The target is endodeoxyribonuclease RusA from Gammaproteobacteria.

Target sequence: MTGKPHRLVIEVYGIPGPQGSKRFVGMRGGRGVMVESSAKVKPWREAVKWAAREAMASVGMTGPLDGPLRVRLTFTLPKPKSAPKTRVTYPDRKPDGSKLQRSTEDALTDAGVWADDARVVEWIGAKRFPNEGDGALDAPGVRIVVEVMA

Starting minibinder sequence: MVKGKKMSEEDQKKIGKRLKEAVENSKEKITTRELRKLAYKLAKEVAKKNGREINIKFAIIFEKDGKTYINYRILLTGYKEPAKIQVIKPN

Folding the sequences together gives this model.
């Protein structure tokens, strides 16, 4: 009877693909043509969408979560070989956290995790290196936590 | 059917059994991280035996009735459906 969990956790492995800027490349038949500027975003969004659909099925969801919702996205990115081994450090370079969040949230919307992304009233994003900090995975990917805030 | 739809049921069950044994035999300290490492190590071994690689892997984690459920989904290259492997541990 409880087909809608209060909390859903999805861990997806792979190099996260940031939402890229679309570039205008010309006119075709009187309309502008736009192309995605990040070659990795399509495979990433497809992986997240698939994982979200499987998660919904696994917990018995028959429809989207109702709001209000909190979403937490903790991205794990590859750690440079030059980074310190004995202390936590943070990935403060590209890709931009906001672009990673956009591509991932778009995939969650496409999967039907929520009826409308307006239901999300708190969004928390983080970038981590493997095994460093709350929510970090042991390899590149994302930990997705979606919570119903009551 | 078409060229290999998914990891064989025997291999999926073997991985699941190994994960269940790890939970049962642990000193009550096995973590989701340790289980994940074992799950993907075993999946890589199965992939290699079949001349394949892991294409997509993800996990769904939820709690129910004082237990943590971990559902692994592992798609090998060339297959159309993921392996579905579940392990259950106490909270």
């Amino acid at each position: 009877m409880t087909g809608k969990p209060h909390r859903l956790v999805i861990e997806v492995y792979g190099i996260p693909g940031p939402q890229g800027s679309k570039r205008f490349v010309g006119m075709r038949g009187g309309r502008g043509v736009m192309v995605e500027s990040s070659a990795k975003v399509k495979p990433w969004r497809e992986a997240v969408k698939w994982a979200a659909r499987e998660a919904m099925a696994s917990v018995g969801m028959t429809g989207p979560l109702d709001g209000p919702l909190r979403v937490r996205l903790t991205f794990t990115l590859p750690k440079p070989k030059s980074a310190p081994k004995t202390r936590v450090t943070y990935p403060d370079r590209k890709p931009d956290g906001s672009k990673l969040q956009r591509s991932t949230e778009d995939a969650l919307t496409d999967a039907g995790v929520w009826a409308d992304d307006a239901r999300v009233v708190e969004w928390i994003g983080a970038k981590r290196f493997p095994n460093e900090g709350d929510g970090a995975l042991d390899a590149p990917g994302v930990r997705i936590v979606v919570e119903v805030m009551a | 059917m078409v060229k290999g739809k998914k990891m064989s049921e025997e291999d999926q069950k073997k991985i699941g059994k190994r994960l269940k044994e790890a939970v049962e035999n642990s000193k009550e300290k096995i973590t989701t991280r340790e289980l994940r490492k074992l799950a993907y190590k075993l999946a890589k071994e199965v992939a290699k035996k079949n001349g394949r690689e892991i294409n997509i892997k993800f996990a769904i984690i939820f709690e129910k009735d004082g237990k943590t459920y971990i559902n692994y989904r592992i798609l090998l290259t060339g297959y159309k459906e993921p392996a579905k492997i579940q392990v259950i541990k106490p909270n």

All structures and binding outcomes described here are computed predictions, not laboratory measurements.

## Trial 1: Ile60

If binder isoleucine 60 is changed to valine, the parent (the best design so far, here the starting one) is predicted to remain the better binder. On the binder's first strand, Ile60 rests against Glu54 and Ala55 of a target helix. Valine, one carbon smaller, keeps only Ala55. Nearby, binder Ile61 loses its packing with target Val9, while binder Ile56 gains target Ala47. Isoleucine's extra reach seems useful, and it stays.

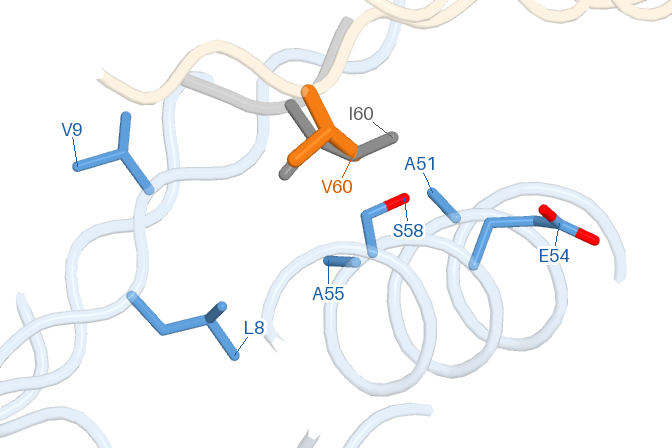
Isoleucine 60 (gray) to valine (orange), with target residues including Glu54 and Ala55 in blue. Only one of the repeated predictions is pictured each time, with dashes for its possible hydrogen bonds; the text counts only contacts that most of the models share.

## Trial 2: Phe58

Predicted binding improves when binder phenylalanine 58 is changed to alanine. The ring on this first-strand residue lies against target Val12, Trp50, Ala51 and Glu54, whereas alanine only grazes the target. Binder Arg73, however, now settles against target Trp50 and Glu54. The ring may have been crowding the interface despite its contacts. Ala58 is carried forward.

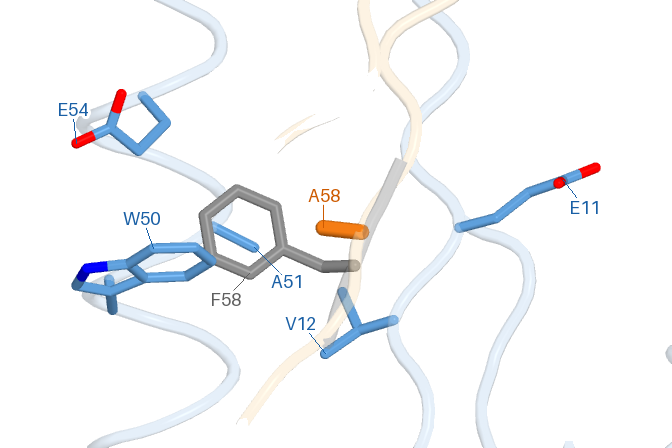
Phenylalanine 58 to alanine, beside target Val12, Trp50, Ala51 and Glu54.

## Trial 3: Phe62

After the substitution of binder phenylalanine 62 to tyrosine, computed affinity is about the same. In the parent, this first-strand ring touches target Met1 and Val59. Tyrosine adds a hydroxyl and retains only Val59, which suggests that Met1 contributes little. The parent is kept.

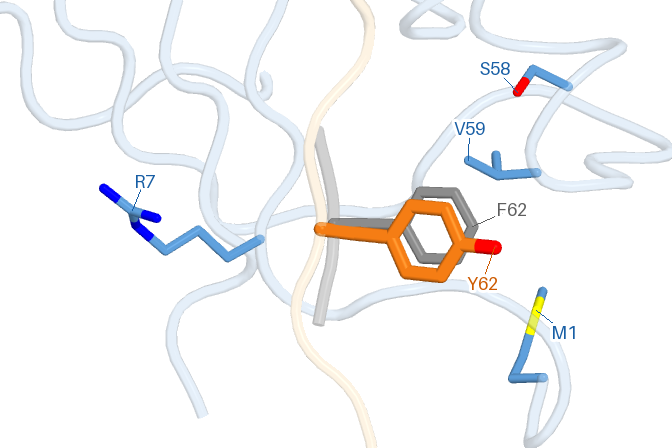
Phenylalanine 62 to tyrosine, with target Met1, Ser58 and Val59.

## Trial 4: Arg36

Against the parent, changing binder arginine 36 to threonine is predicted to leave binding essentially unchanged. From the second helix, arginine forms a salt bridge with target Glu11 and both hydrogen-bonds to and leans on target Tyr13. The much shorter threonine hardly reaches either. Such polar contacts may earn little more than they cost in displaced water. Arg36 stays.

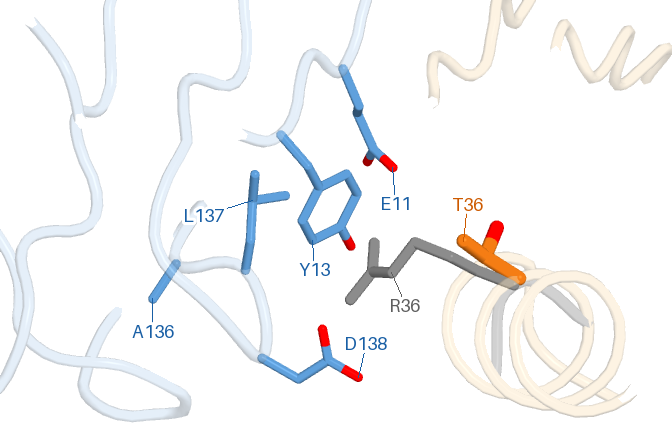
Arginine 36 to threonine, near target Glu11 and Tyr13.

## Trial 5: Lys57

With binder lysine 57 changed to arginine, affinity is expected to decrease. Both residues lie against target Tyr13 and hydrogen-bond to it through the first strand's backbone. The variant even adds links from binder Arg36, Ile56 and Arg73 to target Asp138, Ala47 and Ser58, respectively. The contacts do not explain the decline, and Lys57 is retained.

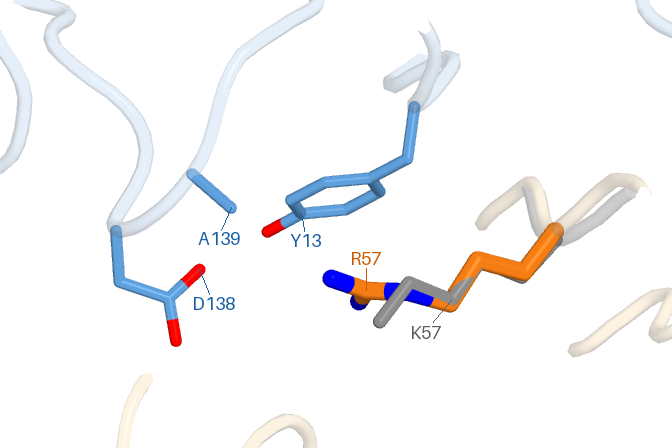
Lysine 57 to arginine, with target Tyr13, Asp138 and Ala139.

## Trial 6: Asn71

If binder asparagine 71 is changed to glutamate, the parent is predicted to be the better binder by far. On the second strand, Asn71 hydrogen-bonds to target Ser58 and fits closely against it. Glutamate keeps the bond but loses the fit. Among other shifts, the salt bridge from binder Arg36 moves from target Glu11 to Asp138. Either added length or charge could be responsible, and the substitution is dropped.

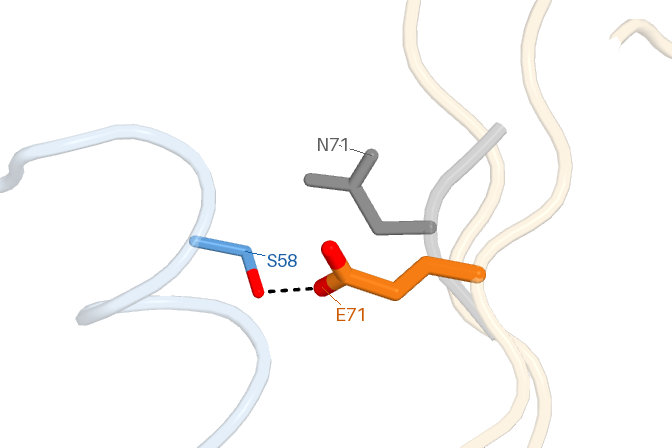
Asparagine 71 to glutamate, next to target Ser58.

## Trial 7: Asn71

Modelled binding improves when binder asparagine 71 is changed to aspartate. Aspartate preserves both the hydrogen bond and the close fit with target Ser58, and binder Ala58 gains contact with target Val12. Because aspartate has glutamate's charge but asparagine's length, the previous loss probably arose from excess reach more than from charge itself. Asp71 joins Ala58 in the parent.

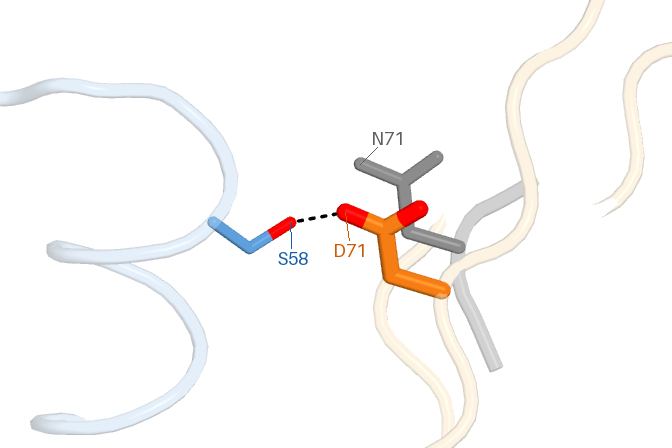
Asparagine 71 to aspartate, next to target Ser58.

## Trial 8: Asn55

After binder asparagine 55 is changed to glutamate, predicted affinity is about the same. This first-strand asparagine only brushes target Lys40 and Lys42. A carboxylate could in principle pair with either lysine, but glutamate makes no lasting contact with the target. Nearby opposite charges do not guarantee a salt bridge. Asn55 remains.

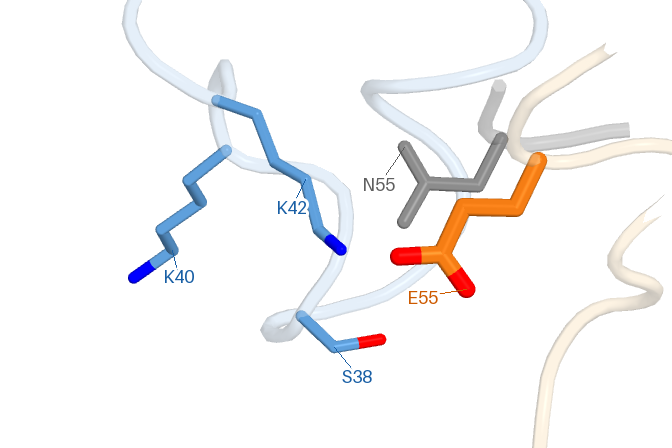
Asparagine 55 to glutamate, with target Ser38, Lys40 and Lys42.

## Trial 9: Tyr69

Against the parent, changing binder tyrosine 69 to isoleucine is predicted to give a far poorer binder. Tyr69, on the second strand, has no consistent contact with the target, yet the variant cannot be placed reliably on RusA. Direct contacts offer no explanation, though the ring may support the binder's own fold. Tyrosine is kept.

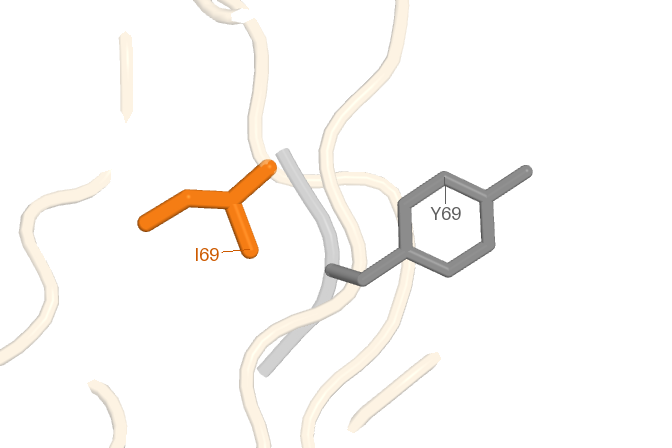
Tyrosine 69 to isoleucine, overlaid on the parent's pose, with no target residue near enough to show.

## Trial 10: Arg36

With binder arginine 36 changed to methionine, affinity is expected to fall. Methionine touches target Glu11 but cannot form the salt bridge, and it loses the contacts with target Tyr13. Threonine gives up these interactions without penalty, so their loss alone is an insufficient explanation. A long nonpolar side chain may be a poor neighbour for the charged Glu11. The parent stands.

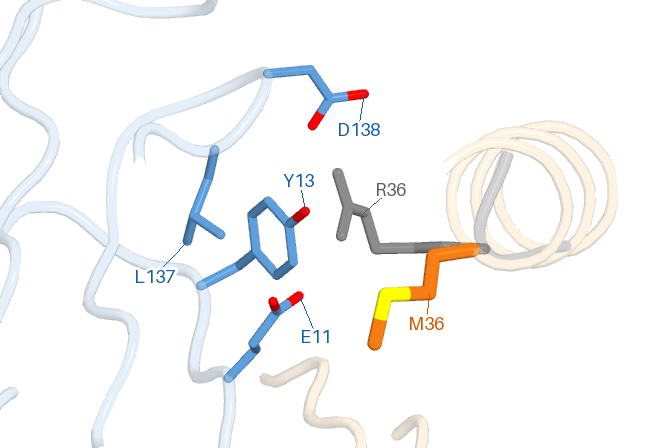
Arginine 36 to methionine, near target Glu11 and Tyr13.

## Trial 11: Arg73

If binder arginine 73 is changed to asparagine, the parent is predicted to bind much better than the variant. From the second strand, arginine lies along target Trp50 and Glu54 and forms a salt bridge with the latter. Asparagine touches both but lacks the charge. Binder Ala58 and Leu75 also lose their packing with target Val12 and Trp50, respectively. Binder Lys84 takes up a bridge to Glu54, apparently an inadequate replacement, and Arg73 stays.

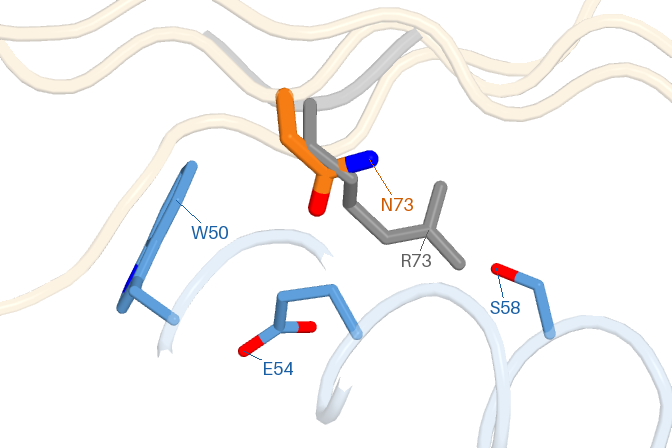
Arginine 73 to asparagine, facing target Trp50, Glu54 and Ser58.

## Trial 12: Ala59

Computed binding improves when binder alanine 59 is changed to serine. This first-strand position keeps its backbone hydrogen bond with target Glu11, and serine now also nestles against that residue. A small polar side chain plausibly suits the glutamate well enough to outweigh a lost contact between binder Leu75 and target Trp50. Ser59 is carried forward.

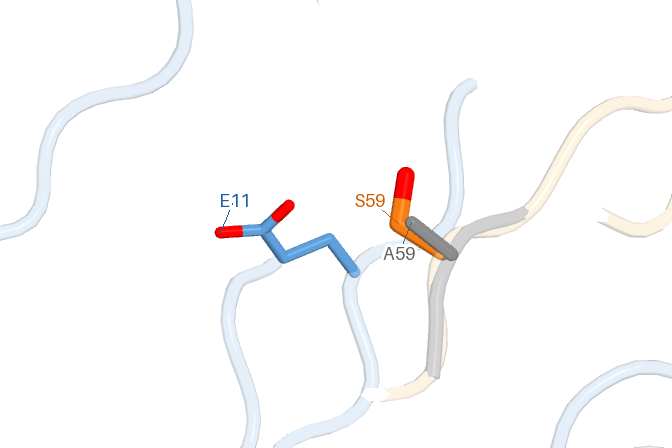
Alanine 59 to serine, alongside target Glu11.

## Trial 13: Phe62

After binder phenylalanine 62 is changed to tyrosine in this newer parent, predicted affinity is again about the same. Phenylalanine here touches target Ser58 and Val59, and tyrosine only Val59. In both backgrounds, a ring against Val59 seems sufficient, with no net benefit from the hydroxyl. Phe62 is retained.

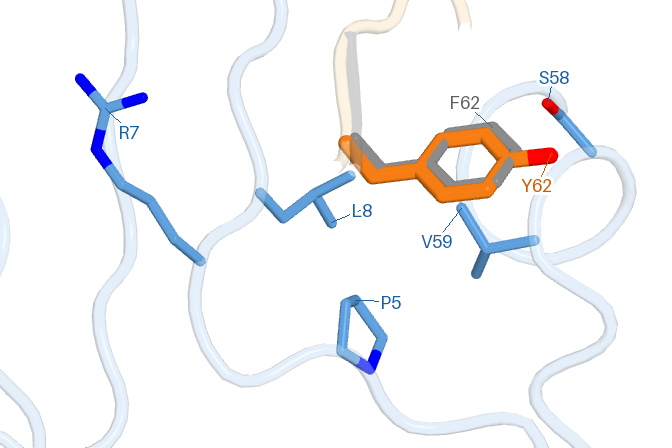
Phenylalanine 62 to tyrosine, with target Arg7, Ser58 and Val59.

## Trial 14: Lys84

Against the parent, changing binder lysine 84 to arginine is predicted to leave binding comparable. From the third strand, lysine scarcely reaches target Glu54, while arginine forms a salt bridge with it. Binder Ala58 meanwhile loses its packing with target Val12. The changes may cancel, or the bridge may add little because binder Arg73 already pairs with Glu54. Lys84 stays.

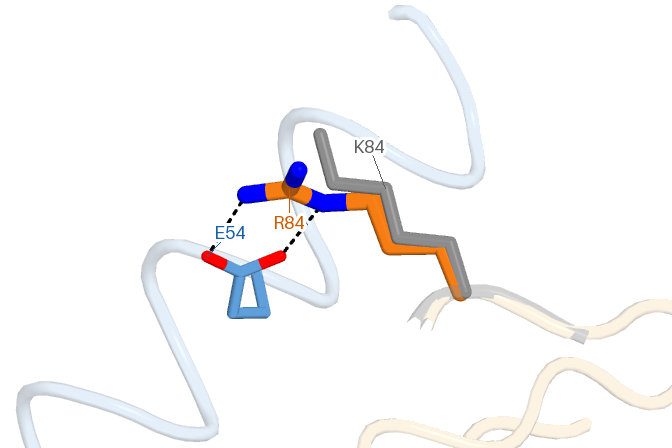
Lysine 84 to arginine, near target Glu54.

## Trial 15: Lys57

With binder lysine 57 changed to tyrosine, affinity is expected to drop sharply. The backbone hydrogen bond and packing with target Tyr13 persist. Next door, binder Ala58 loses target Val12, and binder Ser59 trades its packing with target Glu11 for a hydrogen bond. Binder Lys37 and Ile56 gain target Asp138 and Ala47, respectively. Since arginine also fares worse, bulkier groups may unsettle this strand, though the contacts leave the cause uncertain. Lysine is kept.

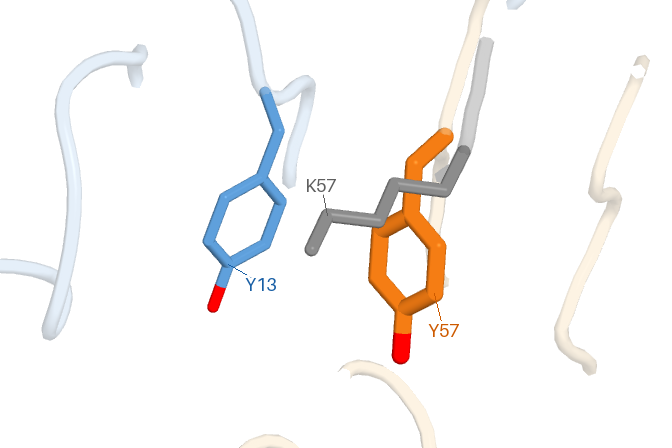
Lysine 57 to tyrosine, beside target Tyr13.

## Trial 16: Ile61

If binder isoleucine 61 is changed to alanine, the parent is predicted to be much the stronger binder. On the first strand, Ile61 hydrogen-bonds to the backbone of target Val9 and presses against that residue. Alanine keeps the bond but little of the contact. Binder Ser59 and Asp71 also lose their packing with target Glu11 and Ser58, although Ser59 gains a hydrogen bond to Glu11. Strand pairing here appears to need hydrophobic support, and Ile61 remains.

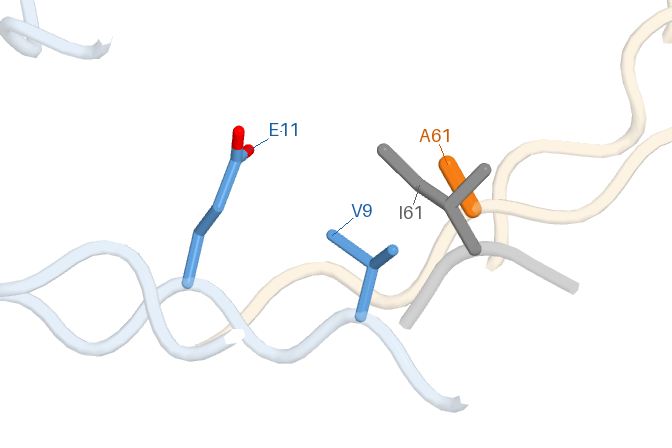
Isoleucine 61 to alanine, with target Val9 and Glu11.

## The resulting design

The best design combines phenylalanine 58 to alanine, alanine 59 to serine and asparagine 71 to aspartate. It is predicted to bind far better than the starting design, with a confidently modelled interface.

Final sequence: MVKGKKMSEEDQKKIGKRLKEAVENSKEKITTRELRKLAYKLAKEVAKKNGREINIKASIIFEKDGKTYIDYRILLTGYKEPAKIQVIKPN

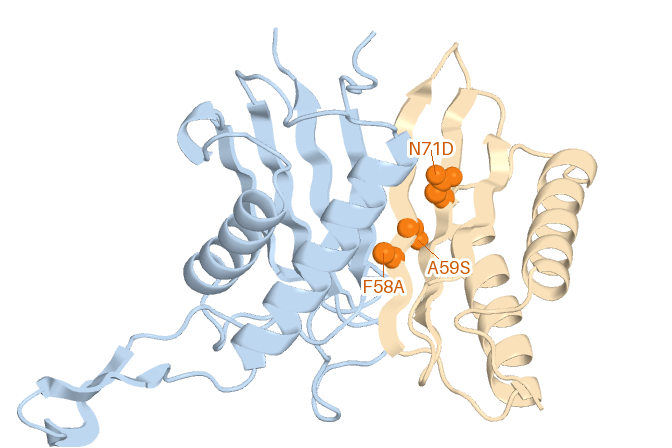
The final complex, with the target pale blue, the binder pale orange and the substituted side chains as orange spheres.

The predictions favor a binder strand whose positions 57, 59 and 61 pair with the backbone of target Tyr13, Glu11 and Val9. Along that strand they prefer lysine at 57, a small alanine at 58, serine at 59 and the hydrophobic bulk of isoleucine at 60 and 61, with either phenylalanine or tyrosine at 62. Facing the target helix, they favor a short aspartate at binder position 71 for target Ser58, and a long, positive arginine at 73 for target Trp50 and Glu54.

On the binder, they argue against bulkier residues at 57, phenylalanine at 58, trimming 60, 61 or 73, glutamate at 71 and methionine at 36. They also favor keeping binder Tyr69, although it makes no steady contact with the target. Added salt bridges do not reliably improve predicted binding, which seems to depend more on side chains of suitable size around the paired strand.